# Design review: a helical minibinder for a ricin B lectin domain

The binder covered a patch made mostly of loops on a ricin B lectin domain-containing protein from Actinomycetes. That surface mixes exposed hydrophobic side chains with polar groups and accessible backbone. The starting design, an 80-residue minibinder, faced it with its second and third helices.

Target sequence: MSKTTKIIARVASVATTAACALALSTAAHAEAAAYKTLVNLNSGKCLAVPNSSTANGTGLIQWTCSGDGEQQWQLEGVEGGNGDRYRVRNLNSNKCLAMPSASTANGTQAVQWTCNGGSEQIWIHDSINRLRNLNSDRCLAVPNASTANGTEAIQWTCSTSTDQRWLW

Starting binder sequence: DKSEEELKEEMKADIREILEEIENNEMDDETLNDIFQKIHRLFQKYGHNEELRKELIKGFKELIEKIDEKIEEQKEESSQ

Co-folded model of the target and the binder:
Amino acid sequence: MSKTTKIIARVASVATTAACALALSTAAHAEAAAYKTLVNLNSGKCLAVPNSSTANGTGLIQWTCSGDGEQQWQLEGVEGGNGDRYRVRNLNSNKCLAMPSASTANGTQAVQWTCNGGSEQIWIHDSINRLRNLNSDRCLAVPNASTANGTEAIQWTCSTSTDQRWLW
Amino acid sequence: DKSEEELKEEMKADIREILEEIENNEMDDETLNDIFQKIHRLFQKYGHNEELRKELIKGFKELIEKIDEKIEEQKEESSQ
């Protein structure tokens, strides 16, 4: 709710000469097209698809932020919950952040996968910026609070640790 | 163009602005979202430089501690 309102307000401030109907339409389209980095609060690094892969099952990592498309993600609101449920789509591959095989196990590496609406591809982005998987109820994390490039992004029992907080 | 020292001073001022927002407001969902959006932008602005990124993370850890303290204080007040 509040994220959508802020995005609309910022876009609307640029369109001073457009008709109201056009400005409202433009703001809605801009919101749907927003892609931003997911920055890990512990490391300051970005959630990334290695080697700009477009393949299903490619394991995700953290990497120094470049701003390139394989590090850009759209949080697309989906119905349910308190307006905090999202599909997380990669700009480069057009695929979704997912837990493979609907795994609920700690330590399972997240992957990109063709978007299909499964609960393992639905994430709750909460007020302290954790990404909690709807299927497993675990949070996207970087193991051992690693700051190294190439460290796998995994699901893990949710905590308030900054390695589980992803800013968008 | 700008020296590393100039960038560090600029970064310190940006972090101070966020601290003021934390100190002057209750930590409701809207305020937390605004604060974290600012932190996100600072990572984009300074995060390409490894030394600045490390200093940014240190500054943000202090901010997170302040946020957590304030949230805890708010919960205690509301539980009376």

All structures and outcomes here were computed, and no affinity was measured. Each variant was compared with the template, the best design up to that point. Mutations always refer to the binder.

## 1. E30A/L32Y/R41Q

E30A/L32Y/R41Q was likely a major setback. All three positions lay in helix 2, where L32 had grazed target S127 and the other two had no persistent target contacts. The variant could not be placed reliably on the target. Tyrosine may have crowded the edge of the interface, or the lost charges may have mattered to the helix, but the effects could not be separated.

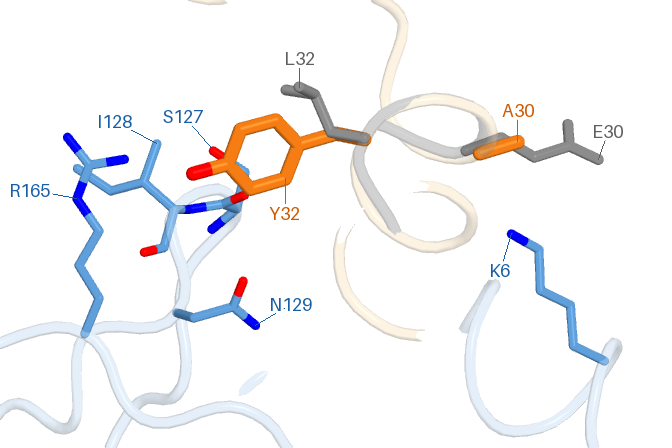
L32Y and E30A overlaid on the template's pose near target K6, S127, I128, N129 and R165, with old side chains gray, new ones orange and target residues blue. These views use one predicted model apiece and draw its polar contacts as dashes; the text goes by what most predictions agree on, which may be fewer bonds.

## 2. K2M

The predicted binding verdict for K2M was steady. Neither lysine nor methionine engaged the target from the binder's N-terminal loop, so the charge there seemed dispensable. The template was retained.

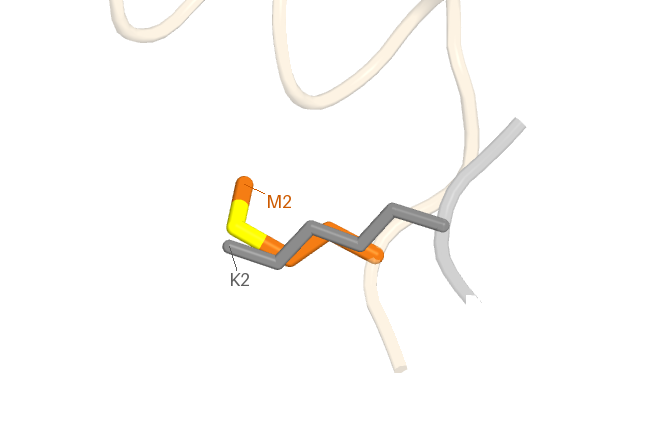
K2M, with no target residue close enough to draw.

## 3. R41W

Predicted affinity for the R41W variant went down sharply. Neither side chain held a contact with the target from this helix 2 position. Elsewhere, binder H40 lost its packing against target V39, and binder I57 replaced R53 against target G44. The bulky indole may have disturbed the seating of the neighboring residues, though these shifts hardly explained so large a loss.

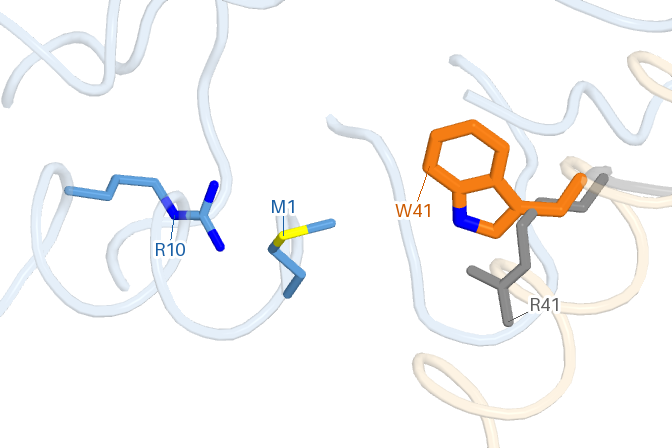
R41W with target M1 and R10.

## 4. Q37R/H40N/D68K

Q37R/H40N/D68K was likely a severe setback. In helix 2, Q37 had hydrogen-bonded to target K36 and the backbone of target W168. H40 had bonded to the side chain and backbone of target T37 while resting against target V39, L167 and W168. D68, in helix 3, had just reached target R165.

No dependable pose emerged. Each mutation had a plausible cost: arginine and lysine brought positive charge toward basic target residues, and asparagine lacked histidine's ring for packing.

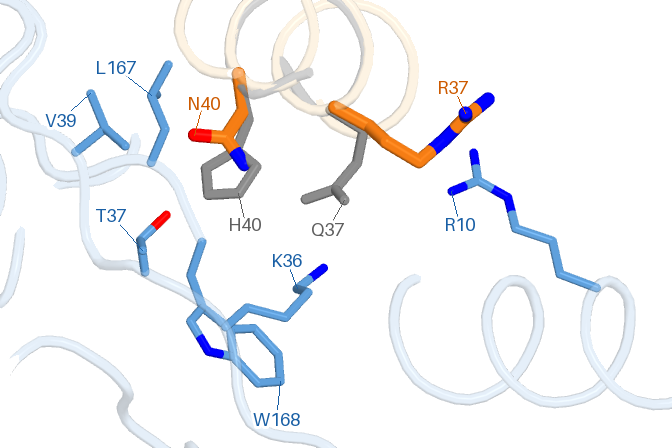
H40N and Q37R overlaid on the template's pose, with target R10, K36, T37, V39, L167 and W168.

## 5. Q37M

For Q37M, the computed binding verdict was much worse. Methionine is close to glutamine in size but lacks the amide that had bonded to target K36 and the W168 backbone. This mutation alone left the binder without a reliable pose, suggesting that the site needed a polar partner. Losing Q37 could also have been enough to account for variant 4.

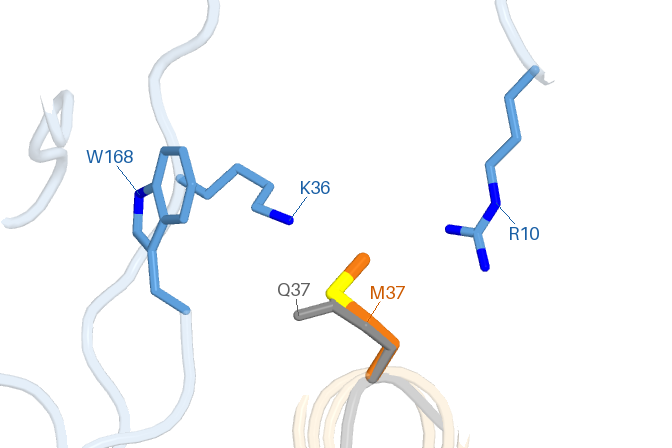
Q37M overlaid on the template's pose, with target R10, K36 and W168.

## 6. L56M

Predicted affinity went up with L56M. Neither leucine nor methionine made lasting target contact from this helix 3 position. The gains appeared in helix 2, where binder H40 settled against target K36 and binder Q44 hydrogen-bonded to target T37. The more flexible methionine may have adjusted how the helices fitted together. L56M was carried forward in the new template.

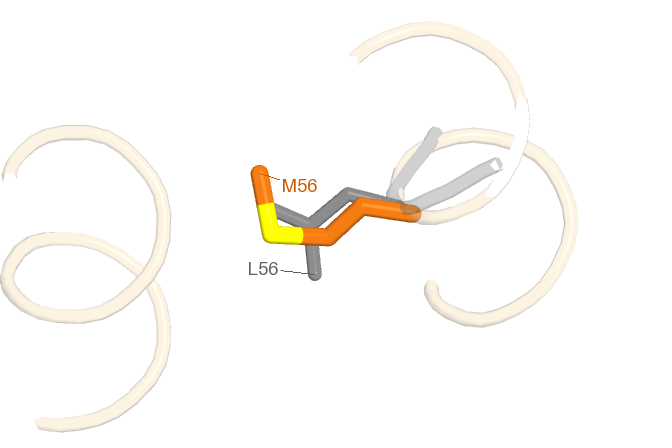
L56M, with no target residue within drawing range.

## 7. D29S/N33V/F43L

D29S/N33V/F43L was likely a large step backward. In helix 2, D29 had rested against target S2, and N33 had brushed target K3 and K6. F43 had covered much more, spanning target V39, L41, G44 and L167. The variant's placement was uncertain. Leucine may have been too small for that hydrophobic patch, although the accompanying mutations prevented firm attribution.

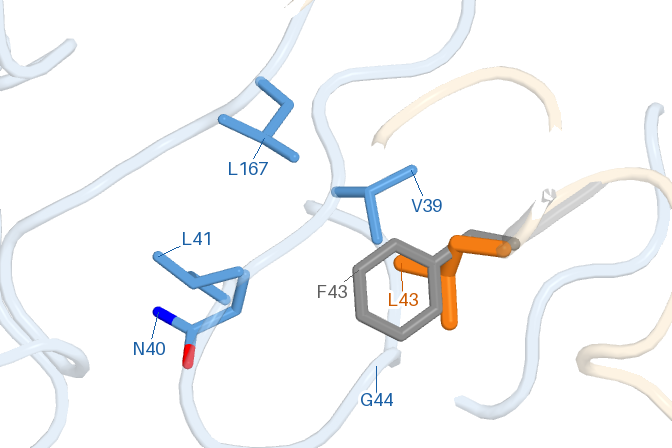
F43L overlaid on the template's pose, with target V39, N40, L41, G44 and L167.

## 8. E30M/N33E/F43L

The modelled verdict on E30M/N33E/F43L was far weaker binding. E30 had only skimmed target S2, and N33 target K3 and K6, while F43 again gave up its ring. The binder once more lacked a trustworthy pose. The recurrence of F43L strengthened the suspicion against it, but both variants had also replaced N33.

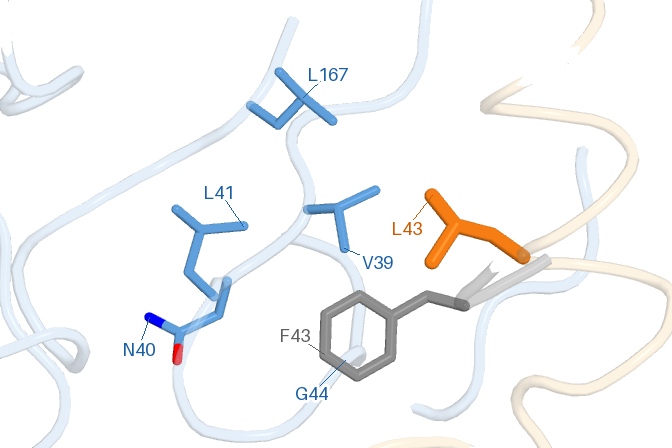
F43L beside target V39, N40, L41, G44 and L167.

## 9. I39M/Q44V/I57V

Predicted affinity for the I39M/Q44V/I57V variant rose. In helix 2, M39 preserved isoleucine's packing against target L167, while V44 gave up the hydrogen bond to target T37. In helix 3, I57 had leaned on target S43, and the smaller valine only grazed target L41 through G44.

The surrounding contacts rearranged. Binder K61 gained a hydrogen bond to the backbone of target N42, and binder L32 met target S127. Binder F43 picked up target C65 but lost L41 and L167, and binder H40 lost target V39. The helices may have found a better seat, though no single mutation could be credited. All three entered the template.

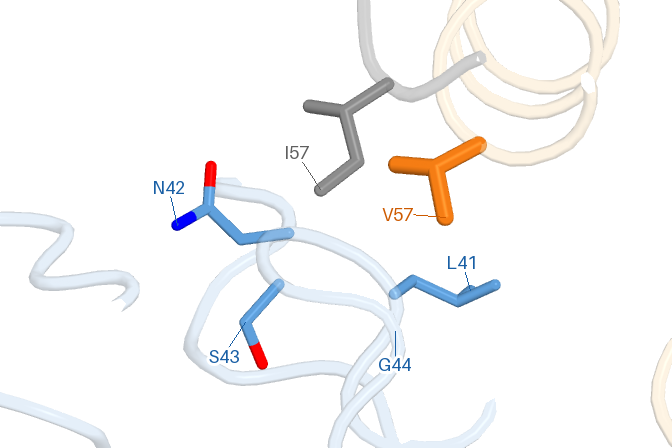
I57V with target L41, N42, S43 and G44.

## 10. S3T

S3T was likely a wash. Serine and threonine both stayed clear of the target in the N-terminal loop, leaving the added methyl group nothing to engage. The mutation was not kept.

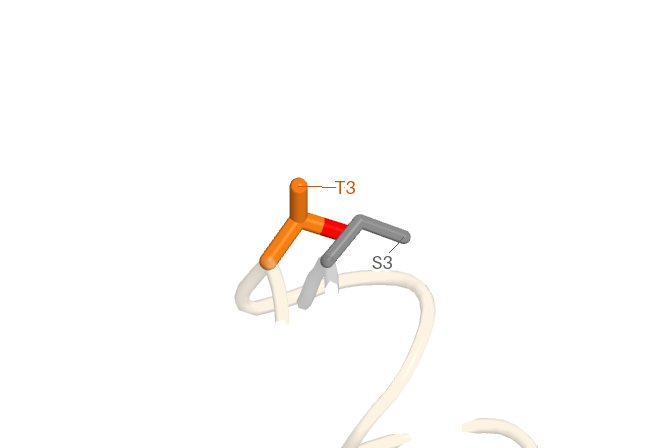
S3T, with no target residue near enough to show.

## 11. I64T

With I64T, the predicted binding verdict improved. Isoleucine in helix 3 had lain against target L41 and R165. Threonine kept only the L41 contact, and binder R53 regained its packing against target G44. A smaller, partly polar side chain plausibly suited this boundary between a leucine and a charged arginine. I64T joined the template.

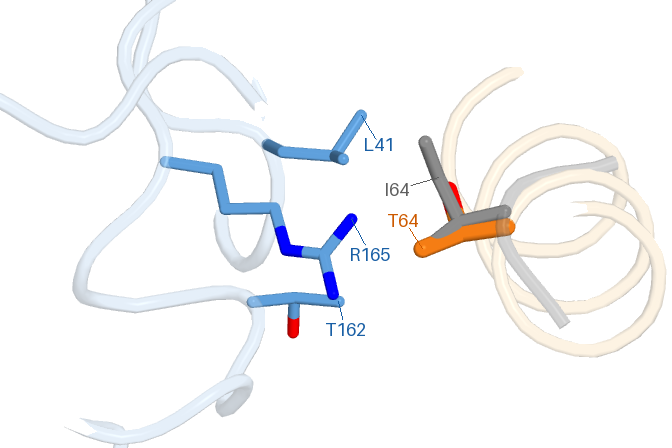
I64T with target L41, T162 and R165.

## 12. H48K

Predicted affinity stayed about the same with H48K. In the starting design, this loop histidine had bonded to the backbone of target C65, but that contact was absent from the current template. Lysine formed no lasting replacement, and the template stood.

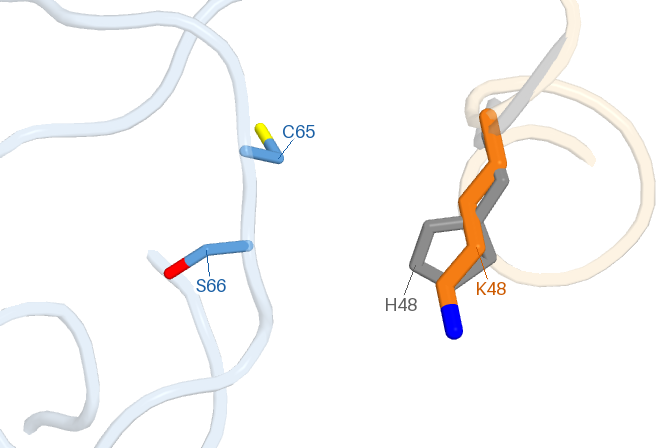
H48K with target C65 and S66.

## 13. D29S

D29S likely made little difference. Shortening this helix 2 residue removed a glancing contact with target S127. Binder F43 regained target L41, while binder K61 lost its bond to the backbone of target N42, perhaps an even trade. The mutation was not kept, but its tolerance here suggested that it had not driven the loss in variant 7.

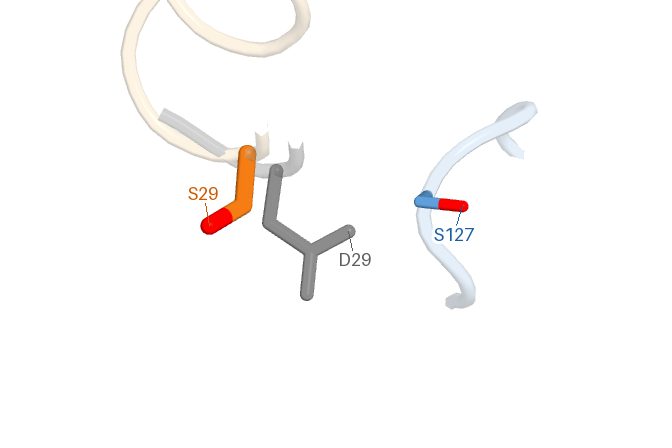
D29S with target S127.

## 14. M39F

The computed binding verdict for M39F worsened greatly. Methionine had sat against target L167, as isoleucine had before it, but with phenylalanine no convincing complex formed. The space in this part of helix 2 apparently accepted aliphatic side chains and could not accommodate a rigid aromatic ring.

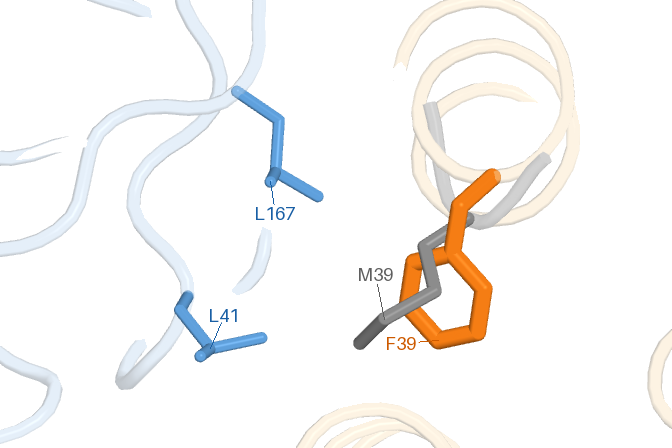
M39F with target L41 and L167.

## 15. K61F

Predicted affinity for the K61F variant fell steeply. From helix 3, lysine had lain along target N42 and hydrogen-bonded to both its side chain and backbone. Phenylalanine could make neither bond, and the pose became unreliable. This polar loop position seemed to favor a flexible hydrogen-bond donor over hydrophobic bulk.

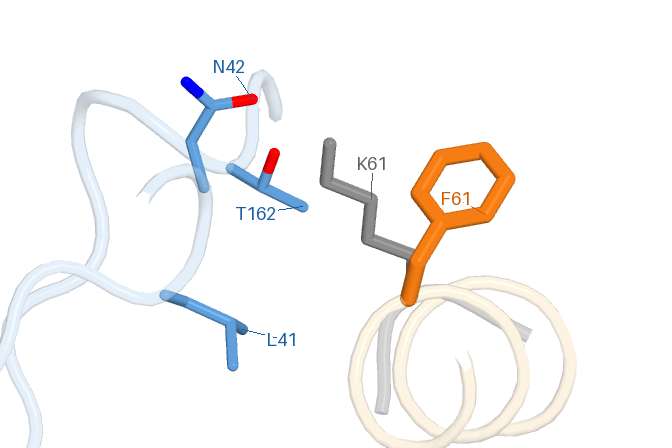
K61F overlaid on the template's pose, with target L41, N42 and T162.

## 16. F43D

F43D was likely a heavy setback. In this template, the helix 2 phenylalanine covered target V39, G44 and L167. With aspartate, the binder had no well-defined placement. The mutation removed the ring and introduced a charge at a nonpolar surface, where shedding water would be costly. Together with the F43L variants, it suggested that both size and hydrophobicity mattered.

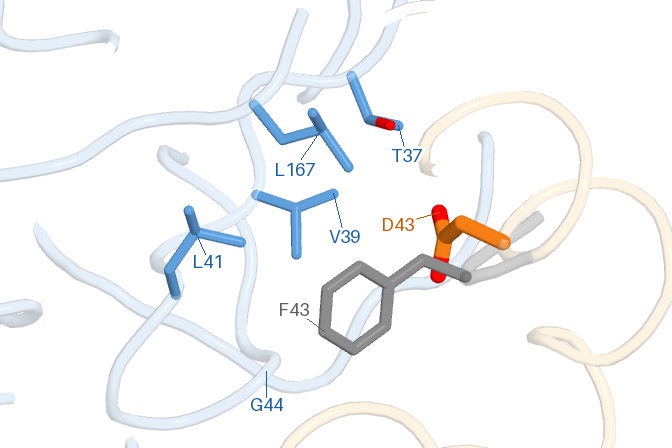
F43D with target T37, V39, L41, G44 and L167.

## 17. F36W

For F36W, the predicted binding verdict was essentially unchanged. Tryptophan kept this helix 2 position's packing against target I128, N129 and L167 and added a hydrogen bond to the backbone of target S127. As in variant 13, binder F43 gained target L41 while binder K61 lost its bond to the target N42 backbone. The site had room for a larger ring, but no net benefit appeared, and F36 remained.

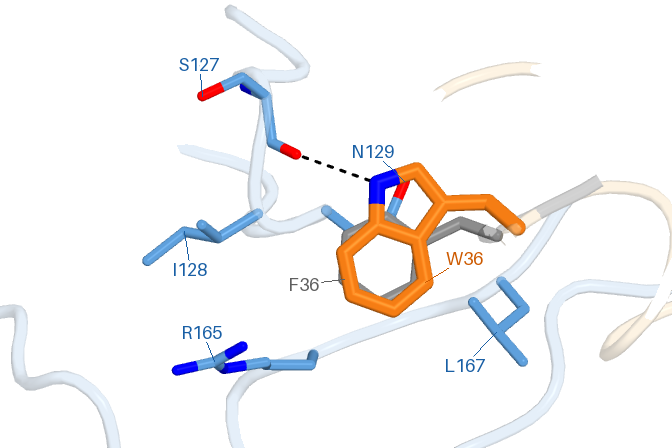
F36W with target S127, I128, N129, R165 and L167.

## 18. E4L/E23Q/H48K

Predicted affinity for the E4L/E23Q/H48K variant held level. Positions 4 and 23, in helix 1, made no persistent target contact before or after mutation. K48 came just within reach of target C65 and S66, which histidine had not engaged in the template. These peripheral changes were not carried forward.

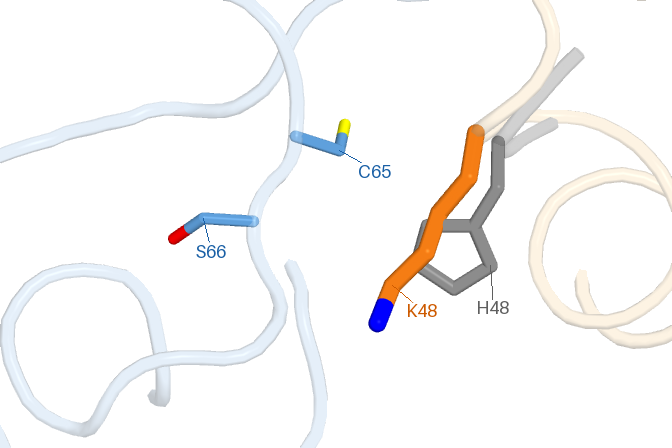
H48K near target C65 and S66.

## The final design and what the target favored

The best design was variant 11, carrying I39M/Q44V/L56M/I57V/I64T. Its predicted binding was far better than that of the start, and its interface was modelled with confidence.

Final binder sequence: DKSEEELKEEMKADIREILEEIENNEMDDETLNDIFQKMHRLFVKYGHNEELRKEMVKGFKELTEKIDEKIEEQKEESSQ

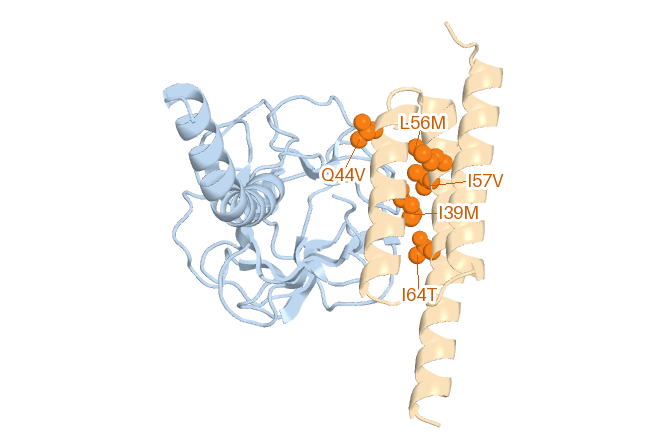
The final complex, with the target pale blue, the binder pale orange and side chains that differ from the start shown as orange spheres.

The predictions favored a hydrophobic center built around target L167 and V39. Binder position 36 accepted phenylalanine or tryptophan against target I128, N129 and L167. Position 39 suited methionine or isoleucine, and position 43 did best with phenylalanine.

Polar contacts flanked that center. The models favored glutamine at binder position 37 for target K36 and the W168 backbone, and lysine at position 61 for target N42. Binder H40 combined hydrogen bonding to target T37 with ring packing, although it was never mutated alone. Along helix 3, F60 and a small, partly polar T64 covered target L41, R53 met target G44, and D68 formed a salt bridge with target R165. Methionine was preferred at position 56 despite lying off the interface.

The predictions argued against nonpolar replacements for binder Q37 or K61, an aromatic ring at 39, tryptophan at 41, and aspartate or, less certainly, leucine at 43. The mutations tested near the N terminus, in helix 1 and at loop position 48 offered no predicted advantage.